Side-chain swaps in a minibinder against a DUF2190 family protein

The target was a DUF2190 family protein from Actinomycetes: MANLTASKADERQEGVLIDVALAAVKVFKGANVSFNAAGYAKGSSDTASENFAGVAMETVDNSAGAAGDKVIRIWREGVSSMAATGATQAWVGQDVYAVDDQTVALAATTTNDVKVGKVVGFVSATEVRVKI

The starting binder had 69 residues: QESPKEKFDRLTDELERKIDEDKAKLKNFNYGADIPEAREPRRLLAEIEEHERNVYMPWEEREYERRNQ

Modelled complex:
């Protein structure tokens, strides 16, 4: 691998809604979505070598296919309500990490620290608002 | 003028800055309390969520459709 030695042509895709290739799984609308180690989207979890991708705009079922057979449309930006356990007002301003496809926690509670976003609002011990 | 995305970015950046500032200044950081420092962040979050739901998301959906025709 080598660094660039000249400018390259820059083709950019713009937009907050994007289509990403889906693993051999089903993902429900509203789920937090991460890329697995192979680069395919799935419902978020506390899993090594994964990166948060966004929030699913639609339900797509690729559970009977091979990874990449379908795409799923996701939001890359937004403020979403997410489930939590033992949340407090002090969570506001802190980063949160995936527990499952709807639940987040502070770094101390998670193992693989798949960062989802920052808490911008406290609703209750079981619900926070997160900017992704 | 400012696009729906630019407004979302501006408002969320402003909210994050206020959160950071208040966490640094307040001994007992608690936006859940009825204190003067909590009023603007609460209002700003409400404005962000209203803008996102009613303006930004519909606008981006139309932009997505335009890009993918």
């Amino acid at each position: 691998m080598a660094n660039l030695t000249a400018s390259k042509a820059d083709e950019r895709q713009e937009g907050v809604l994007i289509d990403v290739a889906l693993a051999a799984v089903k993902v429900f609308k509203g789920a937090n979505v991460s890329f697995n180690a192979a680069g395919y989207a799935k419902g978020s979890s506390d899993t090594a070598s994964e990166n948060f991708a966004g929030v699913a705009m639609e339900t797509v079922d690729n559970s009977a296919g091979a990874a990449g057979d379908k795409v799923i449309r996701i939001w890359r930006e937004g403020v979403s309500s997410m489930a939590a356990t033992g949340a407090t007002q002090a969570w506001v301003g802190q980063d949160v990490y995936a527990v499952d496809d709807q639940t987040v926690a502070l770094a101390a509670t998670t193992t693989n620290d798949v960062k989802v976003g920052k808490v911008v609002g406290f609703v209750s011990a079981t619900e926070v608002r997160v900017k992704i | 003028q400012e696009s729906p995305k630019e407004k979302f970015d501006r408002l969320t950046d402003e909210l994050e800055r206020k959160i950071d500032e208040d966490k640094a200044k307040l001994k007992n950081f608690n936006y859940g309390a009825d204190i003067p420092e909590a009023r603007e962040p609460r209002r700003l979050l409400a404005e962000i969520e209203e803008h996102e739901r009613n303006v930004y998301m519909p606008w981006e959906e139309r932009e997505y459709e335009r890009r993918n025709q």

The site consisted mostly of target strands and loops. The binder's first helix lay across target V79, V92, V120, K118 and K131, and its connecting loop reached target Q89. Its second helix ran from target R129 past W75 to L17, D19 and R73. Every structure and outcome described here was computed, and none was measured. Each variant was built on the best design so far, called the incumbent, and compared with it.

Variant 1. The first swaps were F29L+Y31W+Y64R. In the binder's loop, F29 rested on target V92, and Y31 grazed target Q89 and V92. Y64, in the second helix, lay against target L17, D19 and R73 and hydrogen-bonded to the latter two. Predicted affinity fell sharply, and no reliable pose emerged. Placing arginine beside target R73 may have caused repulsion, but the three swaps could not be judged separately.

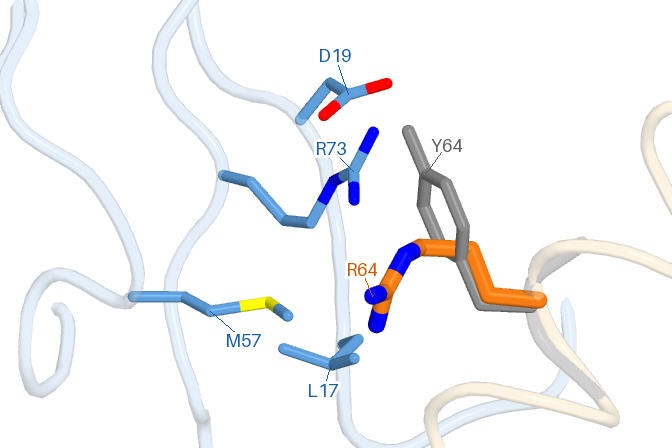
Binder Y64R near target L17, D19, M57 and R73, overlaid on the earlier pose, with the old side chain gray, the new one orange and target residues blue. Throughout, dashed lines are the polar contacts of just the one model drawn; the text follows the consensus of the predictions, so the two can differ.

Variant 2. Y56F removed a hydroxyl in the second helix that hydrogen-bonded to target E77. The variant outperformed the starting design in silico and became the incumbent. The phenylalanine settled against target V16, while binder R67 lost its packing against target E14. A nonpolar contact was probably worth more here than a hydrogen bond for which water could compete.

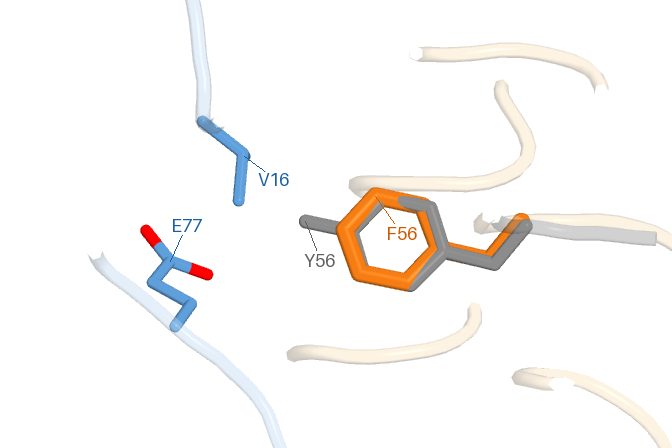
Binder Y56F with target V16 and E77.

Variant 3. E60N shortened a second-helix residue that nestled against target G15, V16, L17 and W75 and hydrogen-bonded to the backbone of V16 and L17. The variant ranked far worse. Asparagine kept the same neighbors but lost the bond to L17, and binder E61 came away from target W75. Glutamate's reach and charge seemed to suit this stretch, since a carboxylate can accept hydrogen bonds from successive backbone NH groups.

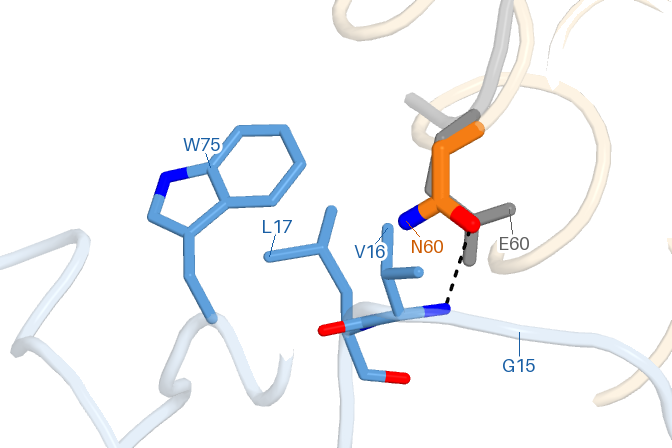
Binder E60N with target G15, V16, L17 and W75.

Variant 4. Next came E16R+Y31F+E65T. Binder E16, in the first helix, formed salt bridges with target K118 and K131. Binder Y31 had no persistent contact, and E65 only brushed target R73. The combination was expected to hurt badly, and the binder could not be placed with confidence. Reversing the charge beside the lysines was a plausible cause, though it was not tested alone.

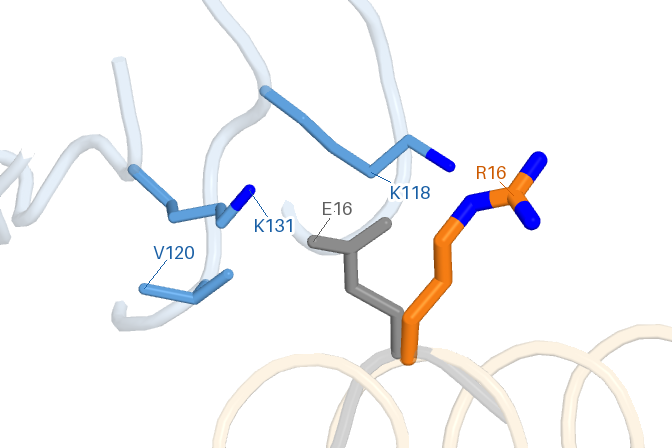
Binder E16R near target K118, V120 and K131, overlaid on the earlier pose.

Variant 5. T12W+E60I+R67E altered both helices. Binder T12 touched target K131, binder E60 held the backbone of target V16 and L17, and binder R67 hydrogen-bonded to the backbone of target E14 and L17. This variant underperformed severely in silico, leaving no dependable pose. Isoleucine has no side-chain hydrogen-bonding group, and glutamate cannot replace arginine as a donor. Either loss, or tryptophan's bulk, could have contributed.

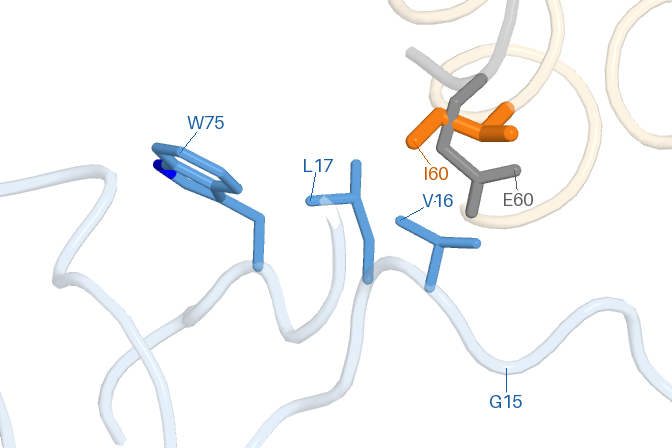
Binder E60I with target G15, V16, L17 and W75.

Variant 6. Y64R was tried alone, replacing the ring that covered target L17 and hydrogen-bonded to target D19 and R73. Predicted affinity dropped steeply, again without a trustworthy pose. This swap could therefore have been enough to explain variant 1. Although arginine might pair with D19, it probably suffered from the nearby charge of R73 and the loss of aromatic packing.

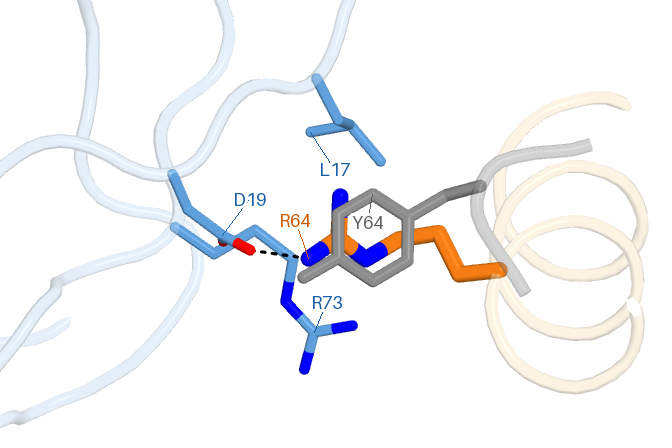
Binder Y64R with target L17, D19 and R73.

Variant 7. E52Q neutralized a second-helix residue that sat against target G78 and hydrogen-bonded to the backbone of target V79. It ranked better and joined Y56F in the incumbent. Glutamine kept those contacts, and binder F56 gained target W75. However, binder E61 left target M57 and W75, and binder Y64 lost its bond to target R73. The contacts gave no clear explanation, but an amide may have been easier to bury near the acidic target E77.

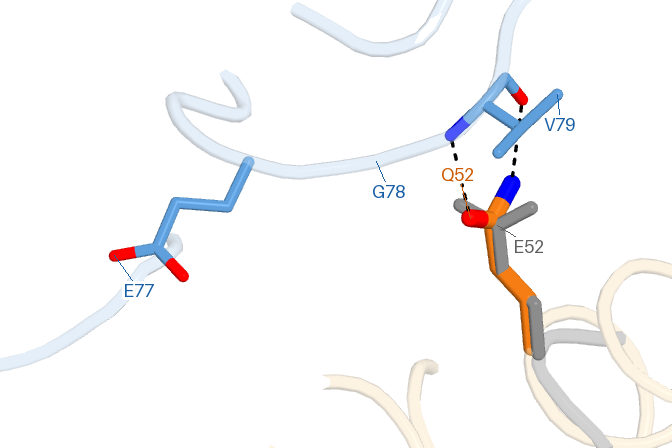
Binder E52Q with target E77, G78 and V79.

Variant 8. The swaps were F8Y+T12I+Y31L. In the first helix, F8 lay on target G78, V79 and K131, and T12 also met K131. Binder Y31 skimmed target Q89 and V92. The variant ranked much worse. The pose shifted, and none of the new side chains held a lasting contact. Binder I19 also left target V120, and binder F56 left target W75. The disturbance could not be assigned to any one swap.

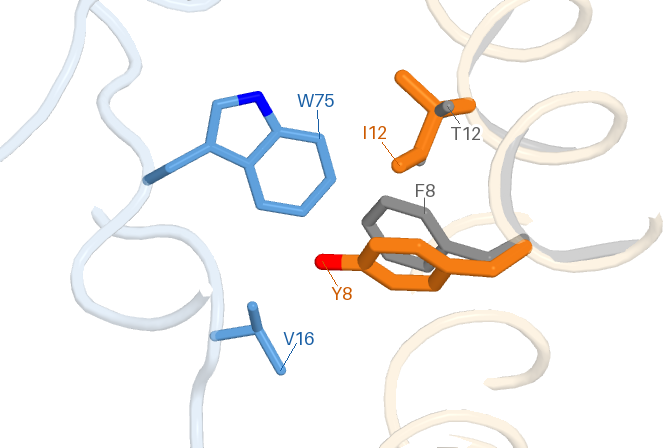
Binder F8Y+T12I with target V16 and W75, the old binder overlaid on the new pose.

Variant 9. F8M put a flexible chain in place of the ring resting on target G78, V79 and K131. It was expected to hurt binding. Methionine retained only G78. Binder E16 picked up packing on target K131 and binder Q52 on target V79, but binder F56 and E60 lost target W75, and E60 lost its bond to target L17. A rigid ring probably helped seat the helices on this surface.

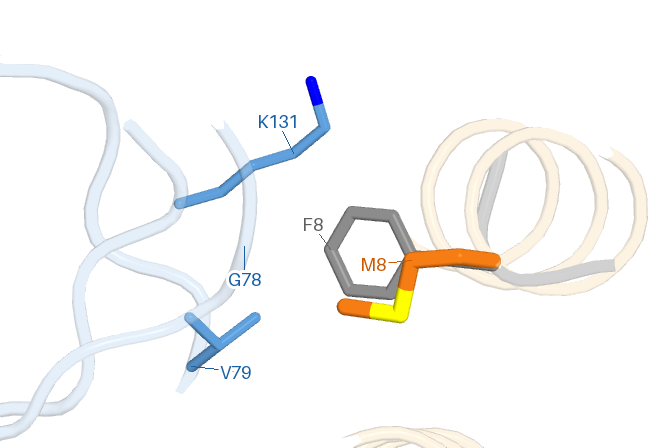
Binder F8M with target G78, V79 and K131.

Variant 10. R67A truncated the residue near the end of the second helix that hydrogen-bonded to the backbone of target L17. Predicted affinity fell a long way. Alanine made no sustained contact, binder E60 also lost its hold on L17, and binder F56 left target W75, although binder E61 regained target M57 and W75. The arginine appeared to secure this end of the interface, supporting contacts beyond its own.

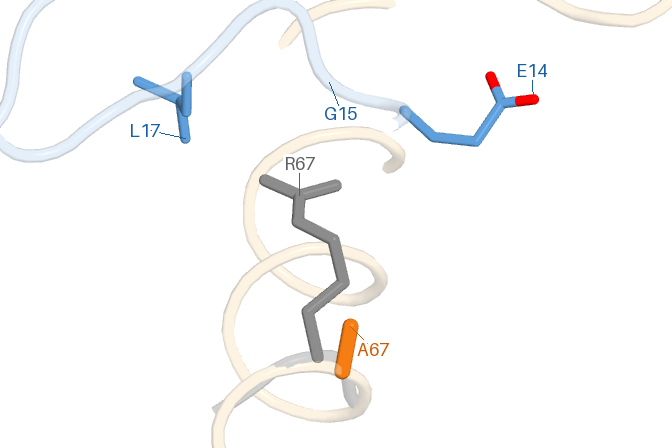
Binder R67A with target E14, G15 and L17.

Variant 11. D20E lengthened a first-helix acid that made only glancing contact with target K118. The ranking was essentially unchanged, and the incumbent stayed. Glutamate grazed target G93 as well as K118 but formed no salt bridge. The position was apparently too peripheral for the extra length to matter.

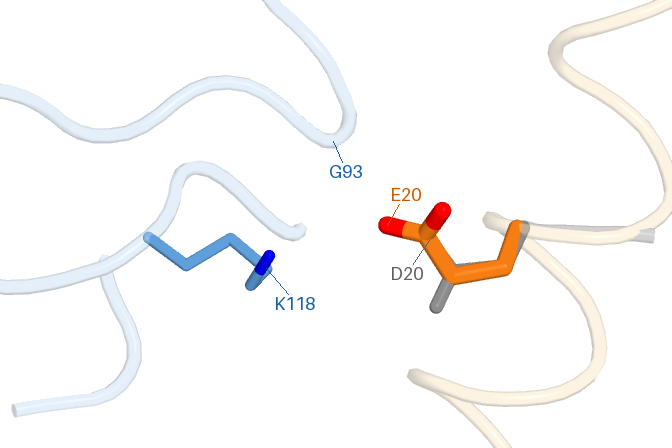
Binder D20E with target G93 and K118.

Variant 12. E16M+I19S+E49M changed the middle of the interface. Binder E16 paired with target K118 and K131, binder I19 covered target V92 and V120, and binder E49 paired with target R129. The variant underperformed by a wide margin in silico. Binder M16 packed against target G93, K118 and V120, and M49 against target V79 and R129, while S19 scarcely reached target V92. Binder E60 also lost its bond to target L17. The new packing presumably could not repay the lost salt bridges and hydrophobic cover, though each swap's share was unknown.

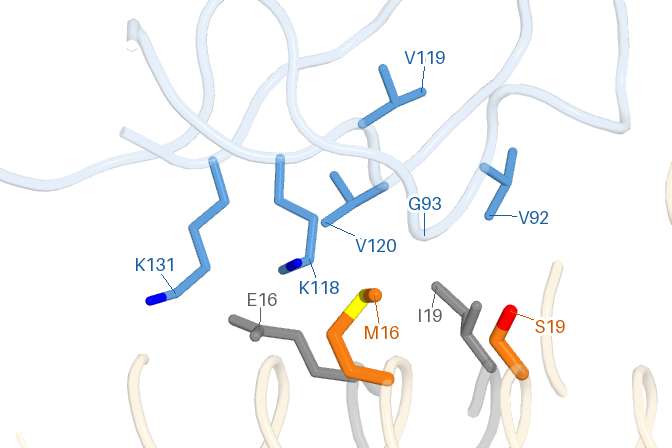
Binder E16M+I19S with target V92, G93, K118, V119, V120 and K131.

Variant 13. D22A+N28D+P41L changed the first helix, the loop and the second helix, respectively, at positions with no regular target contact. Predicted affinity rose, and all three swaps entered the incumbent. The new residues also stayed clear of the target, but binder Y31 now packed against target Q89, G121 and F122. Alanine and leucine favor helices more than aspartate and proline do, so a steadier scaffold may have positioned the loop better. No swap could be credited individually.

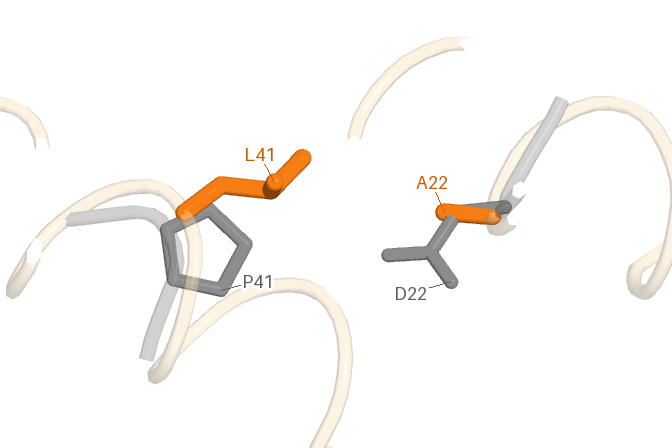
Binder P41L and D22A, with no target residue close enough to be drawn.

Variant 14. F8Y, now alone, added a hydroxyl to the ring lying on target G78, V79 and K131. It ranked about level with the incumbent and was not adopted. Tyrosine stayed on G78 and hydrogen-bonded to its backbone but gave up V79 and K131, while binder E16 gained packing on K131. These changes seemed to cancel. The result also suggested that F8Y alone did not explain variant 8, although the background had since changed.

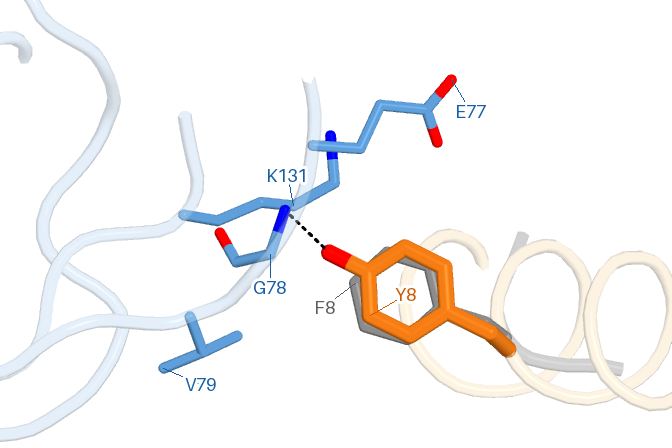
Binder F8Y with target E77, G78, V79 and K131.

Variant 15. D9Y replaced a first-helix aspartate that sat close to the like charge of target E77. The variant ranked worse. Tyrosine packed against E77, but binder K5 lost its salt bridge to that residue and bonded to the backbone of target E14. Binder E16 gained a salt bridge with target K118 and packing on K131. Displacing K5 may have cost more than relieving the repulsion returned.

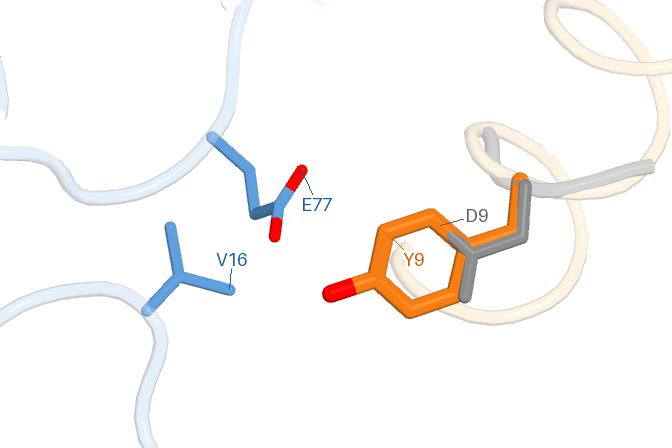
Binder D9Y with target V16 and E77.

Variant 16. In E16Y+Y31D+R67L, all three replaced residues were in contact with the target. Binder E16 leaned on target K118, and binder Y31 lay against target Q89, V92, G121 and F122. Binder R67 touched target R12 and bonded to the backbone of target L17. The swaps were expected to hurt greatly, and no credible pose was found. Losing the arginine echoed variant 10, but the other two swaps may also have contributed.

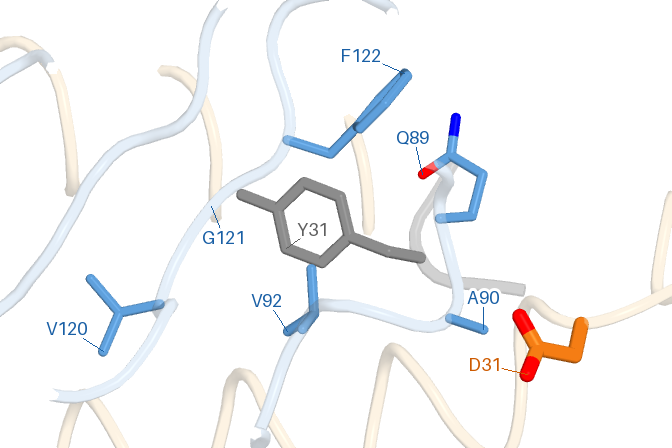
Binder Y31D near target Q89, A90, V92, V120, G121 and F122, overlaid on the earlier pose.

The best design overall was variant 13, carrying D22A+N28D+P41L+E52Q+Y56F. It ranked far better than the start, and its interface was predicted with confidence: QESPKEKFDRLTDELERKIDEAKAKLKDFNYGADIPEARELRRLLAEIEEHQRNVFMPWEEREYERRNQ

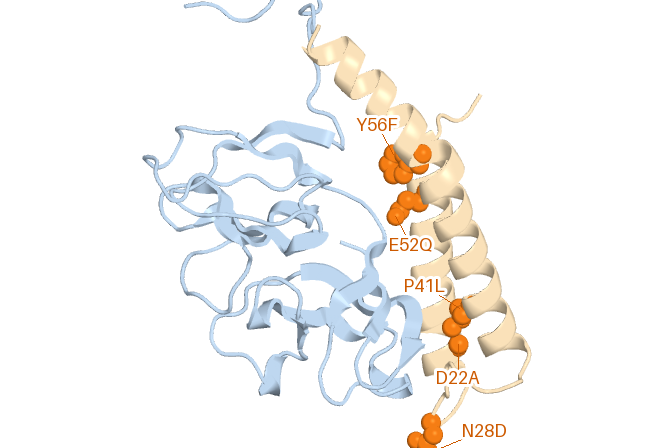
The final complex, with the target pale blue, the binder pale orange and the side chains that differ from the start shown as orange spheres.

The predictions most clearly favored three second-helix residues gripping the region around target L17: glutamate at binder 60 and arginine at 67 for backbone hydrogen bonds, and tyrosine at 64 for packing and a bond to target D19. They also preferred phenylalanine at binder 56 against target V16 and W75, neutral glutamine at 52 beside the target V79 backbone, and an aromatic ring at 8 over target G78.

Evidence from combined swaps pointed more tentatively to acids at binder 16 and 49 facing target K118 and R129, a hydrophobic side chain at 19 over target V92 and V120, and tyrosine at 31 against target Q89 and F122. Helix-favoring residues away from the interface may also have helped. The predictions argued against shortening binder E60 or R67, putting a positive charge at 64, replacing the ring at 8 with methionine, or crowding the pair of binder K5 and target E77 with a bulky residue at 9.